Redesigning a helical minibinder for signal peptidase I

The starting design is a 74-residue minibinder of four helices, which rests mainly against the loops of its target, signal peptidase I from the Patescibacteria group. All structures and binding effects described here are computed, and none has been measured.

Target sequence: MKINLFSCFFPVLKFKITGNSMQPAFNNNDLVLVNKLSYLFKNPELNDVVAIKNPALDKEKRYIIKRVVKIKKNKYFVEGDNKKESTDSRSFGWIGRENIIGKIII

Starting binder sequence: SEEEAAALFFAANVSNPEARELLEELLERRRRGDSEEERRAMERIIRRFEEIARRTGSVAIRMFVEYSRRYMRQ

Binder helix 2 supplies most of the interface. Its L23, L26 and L27 cover the hydrophobic target residues L37 and L40, while R20 and E24 lie against target F10, and E24 forms a salt bridge with target K36. Binder R30 hydrogen-bonds to target N43 and the backbone of L40, and binder R31 reaches target E98 and I101. From helix 4, F64 meets target L40, and S68 and Y71 meet target F41.

Each round makes substitutions in the incumbent, the best binder so far, and is judged against it.

Round 1 tries E4H, and predicted binding is essentially unchanged. The glutamate, in helix 1, only grazes target K42, and the histidine finds no steady partner. The binder shifts its pose without benefit, and the starting design remains the incumbent.

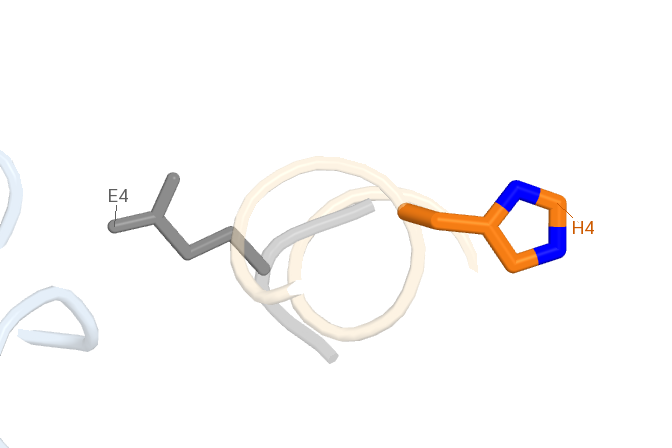
E4H, with the old binder overlaid on the new pose and no target residue near enough to draw; close-ups show old side chains in gray, new ones in orange and target residues in blue. Dashes in these pictures mark polar contacts in a single prediction; a bond that most other predictions lack is treated as absent in the text.

In round 2, A5L+S68N ranks about level with the incumbent. Binder position 5 has no steady target contact as either alanine or leucine. At 68, asparagine lies against target F41 as serine did, so one small polar group seems to serve as well as another. Neither is kept.

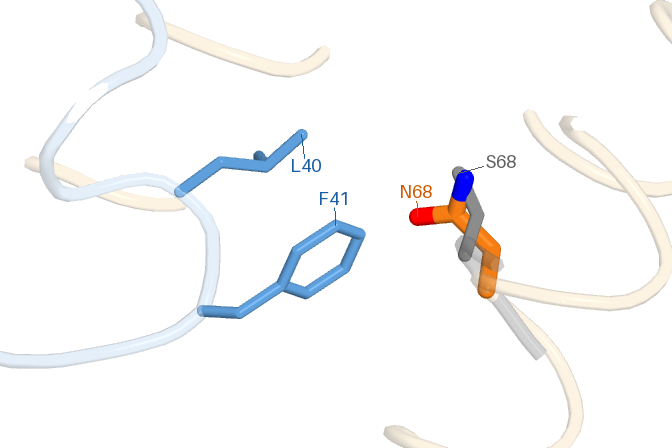
S68N beside target L40 and F41.

Round 3 brings F9Y+L26E, which ranks lower and cannot be placed reliably on the target. Binder F9, in helix 1, had no steady contact, whereas L26 lay against target L40. A charge facing that leucine is a plausible cause, although the tyrosine may contribute.

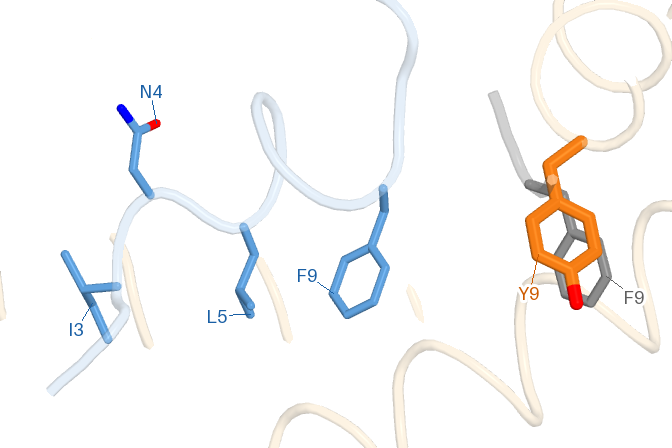
F9Y with target I3, N4, L5 and F9.

F9Q+R30F, in round 4, is inferior by the score, and its position on the target is uncertain. Phenylalanine cannot make the side-chain hydrogen bonds that R30 offered to target L40 and N43. Their loss may matter, but it cannot be separated from the change at binder position 9.

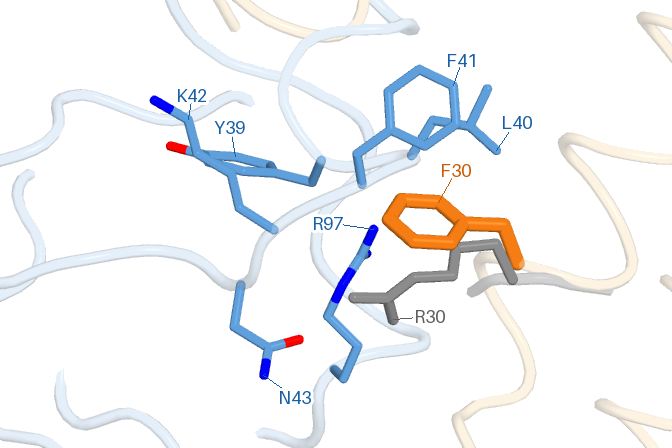
R30F, overlaid on the earlier pose, with target Y39 to N43 and R97.

Round 5 tests E24Q+R30H, and predicted binding is reduced, with no dependable pose. Glutamine lacks the charge for the salt bridge to target K36, and histidine is shorter than arginine. Either could undo a polar anchor of helix 2.

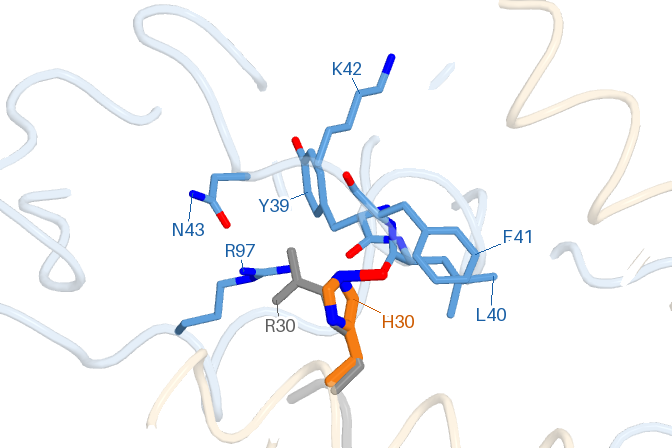
R30H near target L40, N43 and R97.

With L26K+R30W in round 6, predicted affinity is lower and the docking is again uncertain. Both original residues touched target L40. One becomes charged and the other a bulky ring, so both are plausible culprits.

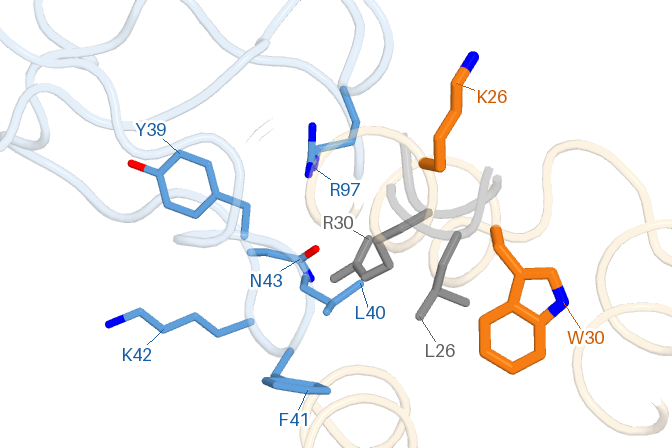
L26K+R30W, overlaid on the earlier pose, with target Y39 to N43 and R97.

Round 7 makes the single substitution E3Y, which leaves predicted binding about the same. The glutamate had no steady contact, while the tyrosine reaches target L40 and F41. Binder A12 also gains target F9 and binder M72 gains target F41, but binder L27 loses target L40. Additional contact does not necessarily raise the rank, and the starting design stays.

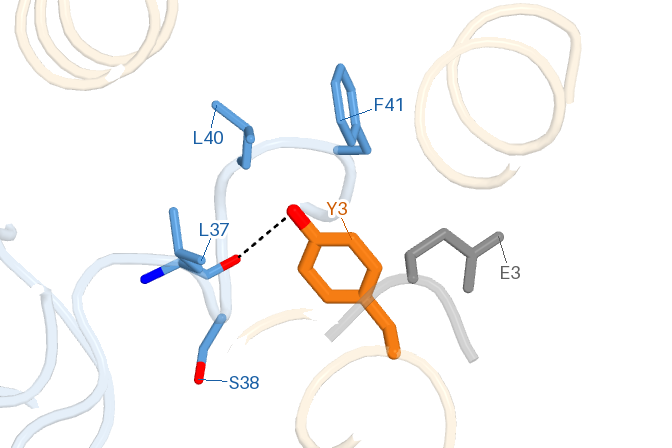
E3Y with target L37, S38, L40 and F41.

In round 8, L8V+L26Q ranks lower and yields no trustworthy pose. Binder L8 only brushed target L37, whereas L26 was in steady contact with target L40. Three polar replacements of L26 have now fared poorly, which suggests a need for a nonpolar side chain, although each came with a second substitution.

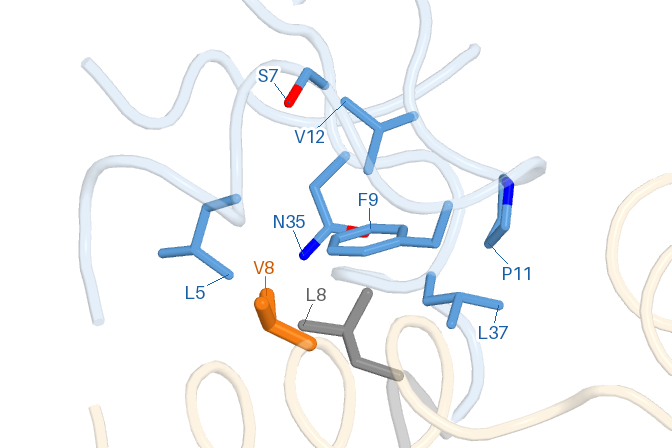
L8V among target residues including F9, P11, V12 and L37.

Round 9 introduces Y71K, and predicted binding is improved. Lysine lies against target F41 as tyrosine did, which its long hydrocarbon stem allows. Neighboring M72 joins it on that ring, while binder L27 loses target L40. The gain may come from a better fit of helix 4 around F41, though the contacts do not settle this. The variant becomes the incumbent.

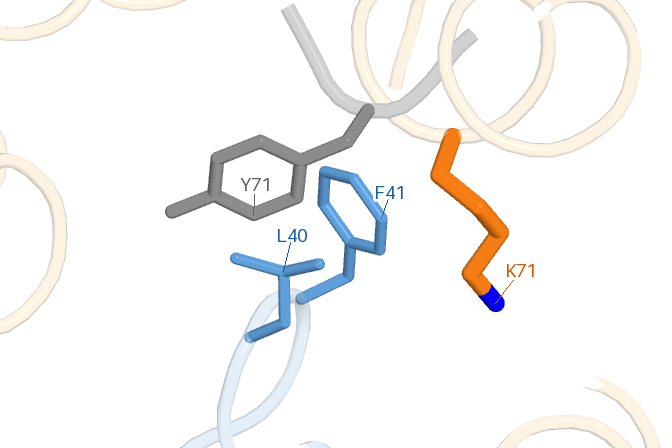
Y71K beside target L40 and F41.

A6M+L27I, in round 10, ranks far higher. Methionine lightly touches target L37, where alanine had no steady contact, and isoleucine retains the contacts of leucine with target K36 and L37. The larger changes occur elsewhere. Binder E3 now makes a backbone hydrogen bond with target N35, lies against S38 and forms a salt bridge with K42, while binder F64 largely leaves target L40. The pair may seat helix 1 more favorably, but neither substitution can be credited alone. Both are carried forward.

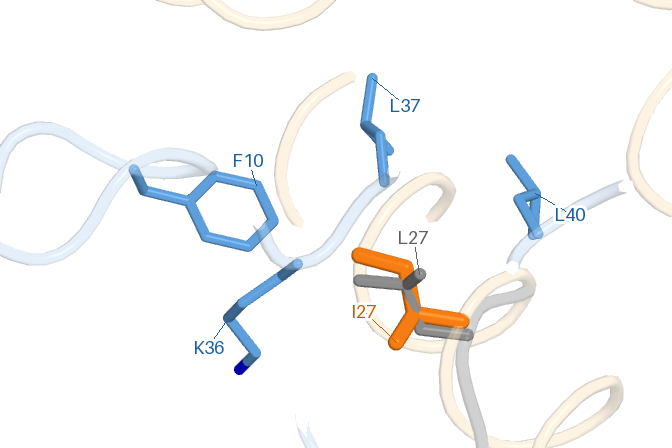
L27I with target F10, K36, L37 and L40.

Round 11 tries L8M+L23N, and predicted affinity is far lower, with no reliable placement. Binder L8 had only marginal contact with target V12, but L23 nestled among target F10, P11 and L37. A polar amide in that hydrophobic cluster is the likelier cause.

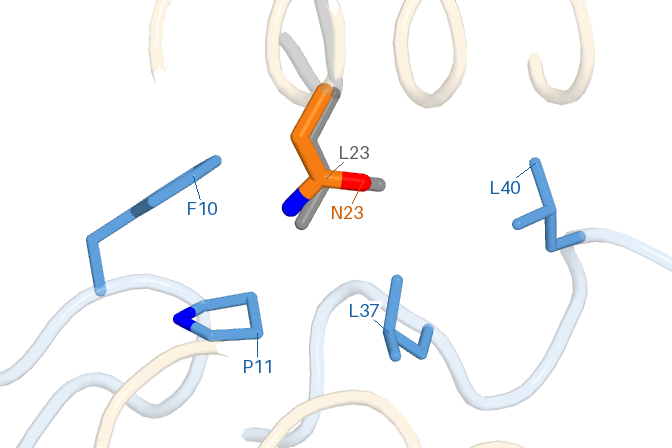
L23N, overlaid on the earlier pose, with target F10, P11, L37 and L40.

In round 12, E3K+F64M is greatly inferior by the score. Lysine 3 loses the contacts with target N35, S38 and K42, and methionine 64 loses the faint ones with target L37 and L40. The pose shifts: binder F9 and F10 find new partners, but binder E4, A7 and L23 part from target I105, L37 and F10, respectively. Reversing the charge beside target K42 may drive this rearrangement.

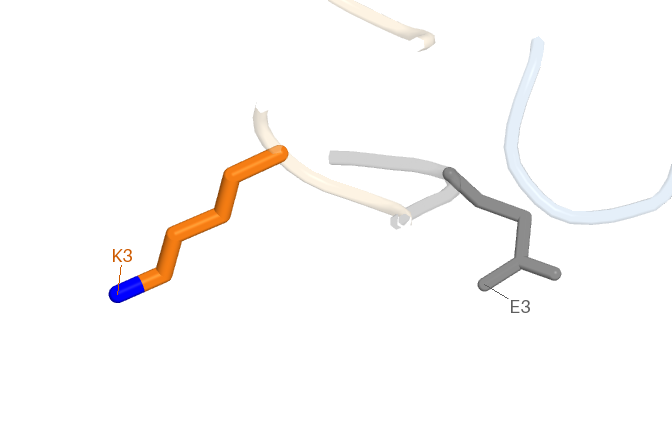
E3K, with the old binder overlaid on the new pose and no target residue near enough to draw.

L23Y+R30Q follows in round 13, ranking far lower and giving no credible pose. Tyrosine may be too large for the site between target F10, P11 and L37. Glutamine may be too short to replace R30, which in this incumbent hydrogen-bonds to target N43 and the backbones of Y39 and L40.

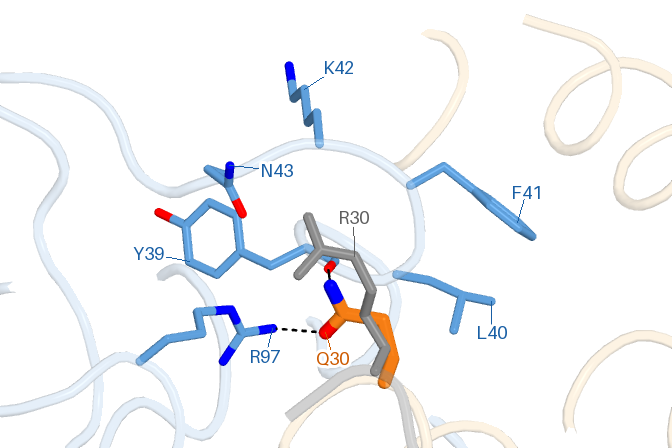
R30Q with target Y39 to N43 and R97.

Round 14 tests L8S+A11L, and predicted binding is sharply reduced. Binder A11 touched target F9 and L8 grazed target V12, but neither replacement holds a steady contact. Binder F64 regains target L40, while binder E3, E4 and M42 lose their links to target N35, I105 and F41. Helix 1 appears to be unseated, perhaps because leucine is too bulky at 11 or serine too small and polar at 8.

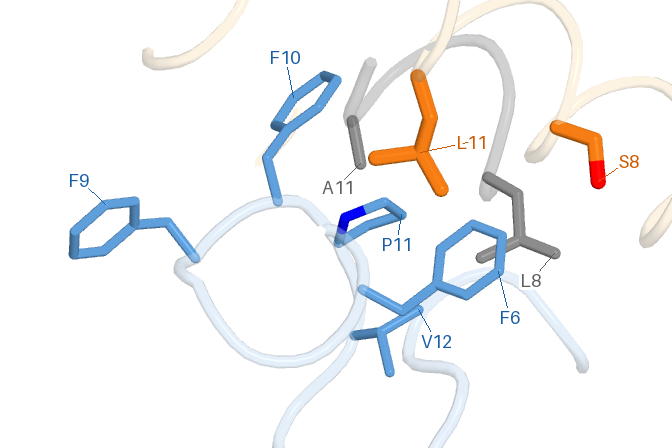
L8S+A11L with target F6, F9, F10, P11 and V12.

In round 15, F10W+R29V ranks higher. Binder F10 touched only target P11, and the larger tryptophan spans both P11 and target F10. Position 29, in helix 2, has no steady contact before or after, so the broader ring is the likelier source of the gain, though it is not tested alone. The pair enters the incumbent despite the loss of the salt bridge between binder E3 and target K42.

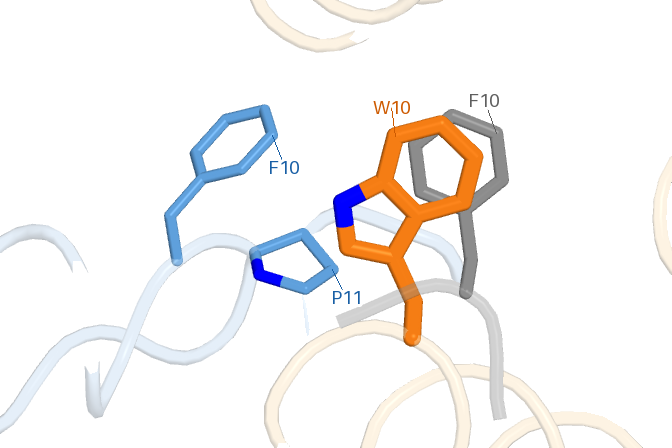
F10W against target F10 and P11.

Round 16 combines R20K+K71Y, and predicted affinity is much lower. Arginine 20 lay against target F10, whereas lysine only skims target F9. The restored tyrosine still meets target F41, but the pose shifts and binder E3 loses target N35, S38 and K42. The result agrees with the preference for K71 in round 9, although R20K may share the cost.

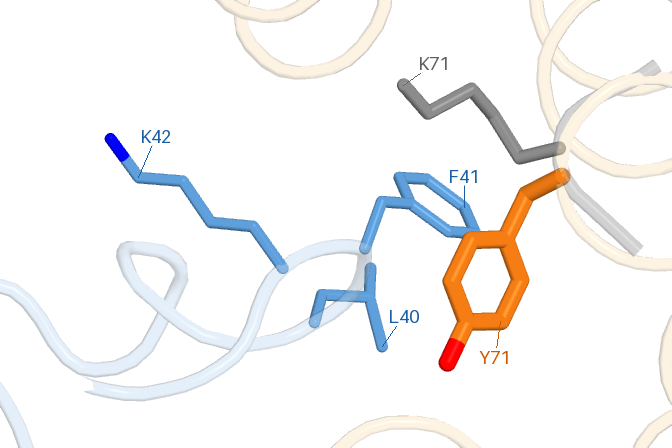
K71Y, with the old binder overlaid on the new pose, near target L40, F41 and K42.

R31K, in round 17, ranks far lower. Lysine still touches target E98 but lacks the hydrogen bond that arginine made to its backbone. Binder R30 gains a bond to the backbone of target K42, yet binder E3 loses target N35 and S38, and binder L23 loses target P11. Because the charge is conserved, the reach and hydrogen bonding of arginine appear to be what matter, even near the like charges of target K53 and R97.

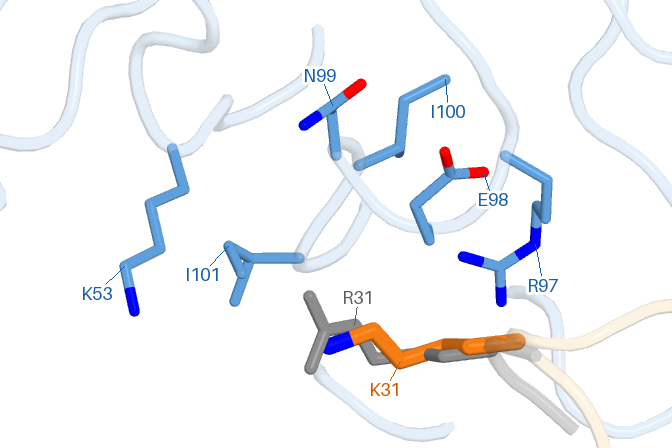
R31K with target K53, R97, E98 and I101.

The best design overall is the incumbent from round 15, which carries A6M+F10W+L27I+R29V+Y71K. It ranks far higher than the starting design, and its interface is predicted with confidence.

Final binder sequence: SEEEAMALFWAANVSNPEARELLEELIEVRRRGDSEEERRAMERIIRRFEEIARRTGSVAIRMFVEYSRRKMRQ

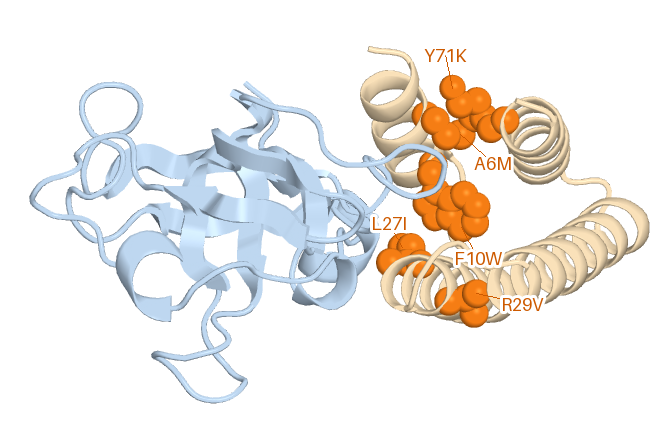
The final complex, with the target in pale blue, the binder in pale orange and side chains that differ from the start as orange spheres.

The predictions favor a binder that covers the target's exposed hydrophobic loops. Target F10, P11, L37 and L40 are best met by a large aromatic at binder position 10 and medium aliphatic side chains at 23, 26 and 27, with M6 accompanying I27. Small alanines at 7 and 11 fit against target L37 and F9. Target F41 is surrounded by binder M42, Y67, S68, K71 and M72, with lysine preferred to tyrosine at 71.

Around this core, the predictions favor arginines at binder positions 30 and 31 to hydrogen-bond with the target backbone at L40 and E98. They also favor keeping R20 on target F10, E24 beside target K36 and E3 near target N35, S38 and K42. The clearest change to avoid is lysine at 31. Polar residues at 23 or 26, a positive charge at 3, added bulk at 11 and replacements of L8 or R30 also look unfavorable, although that evidence comes entirely from paired substitutions.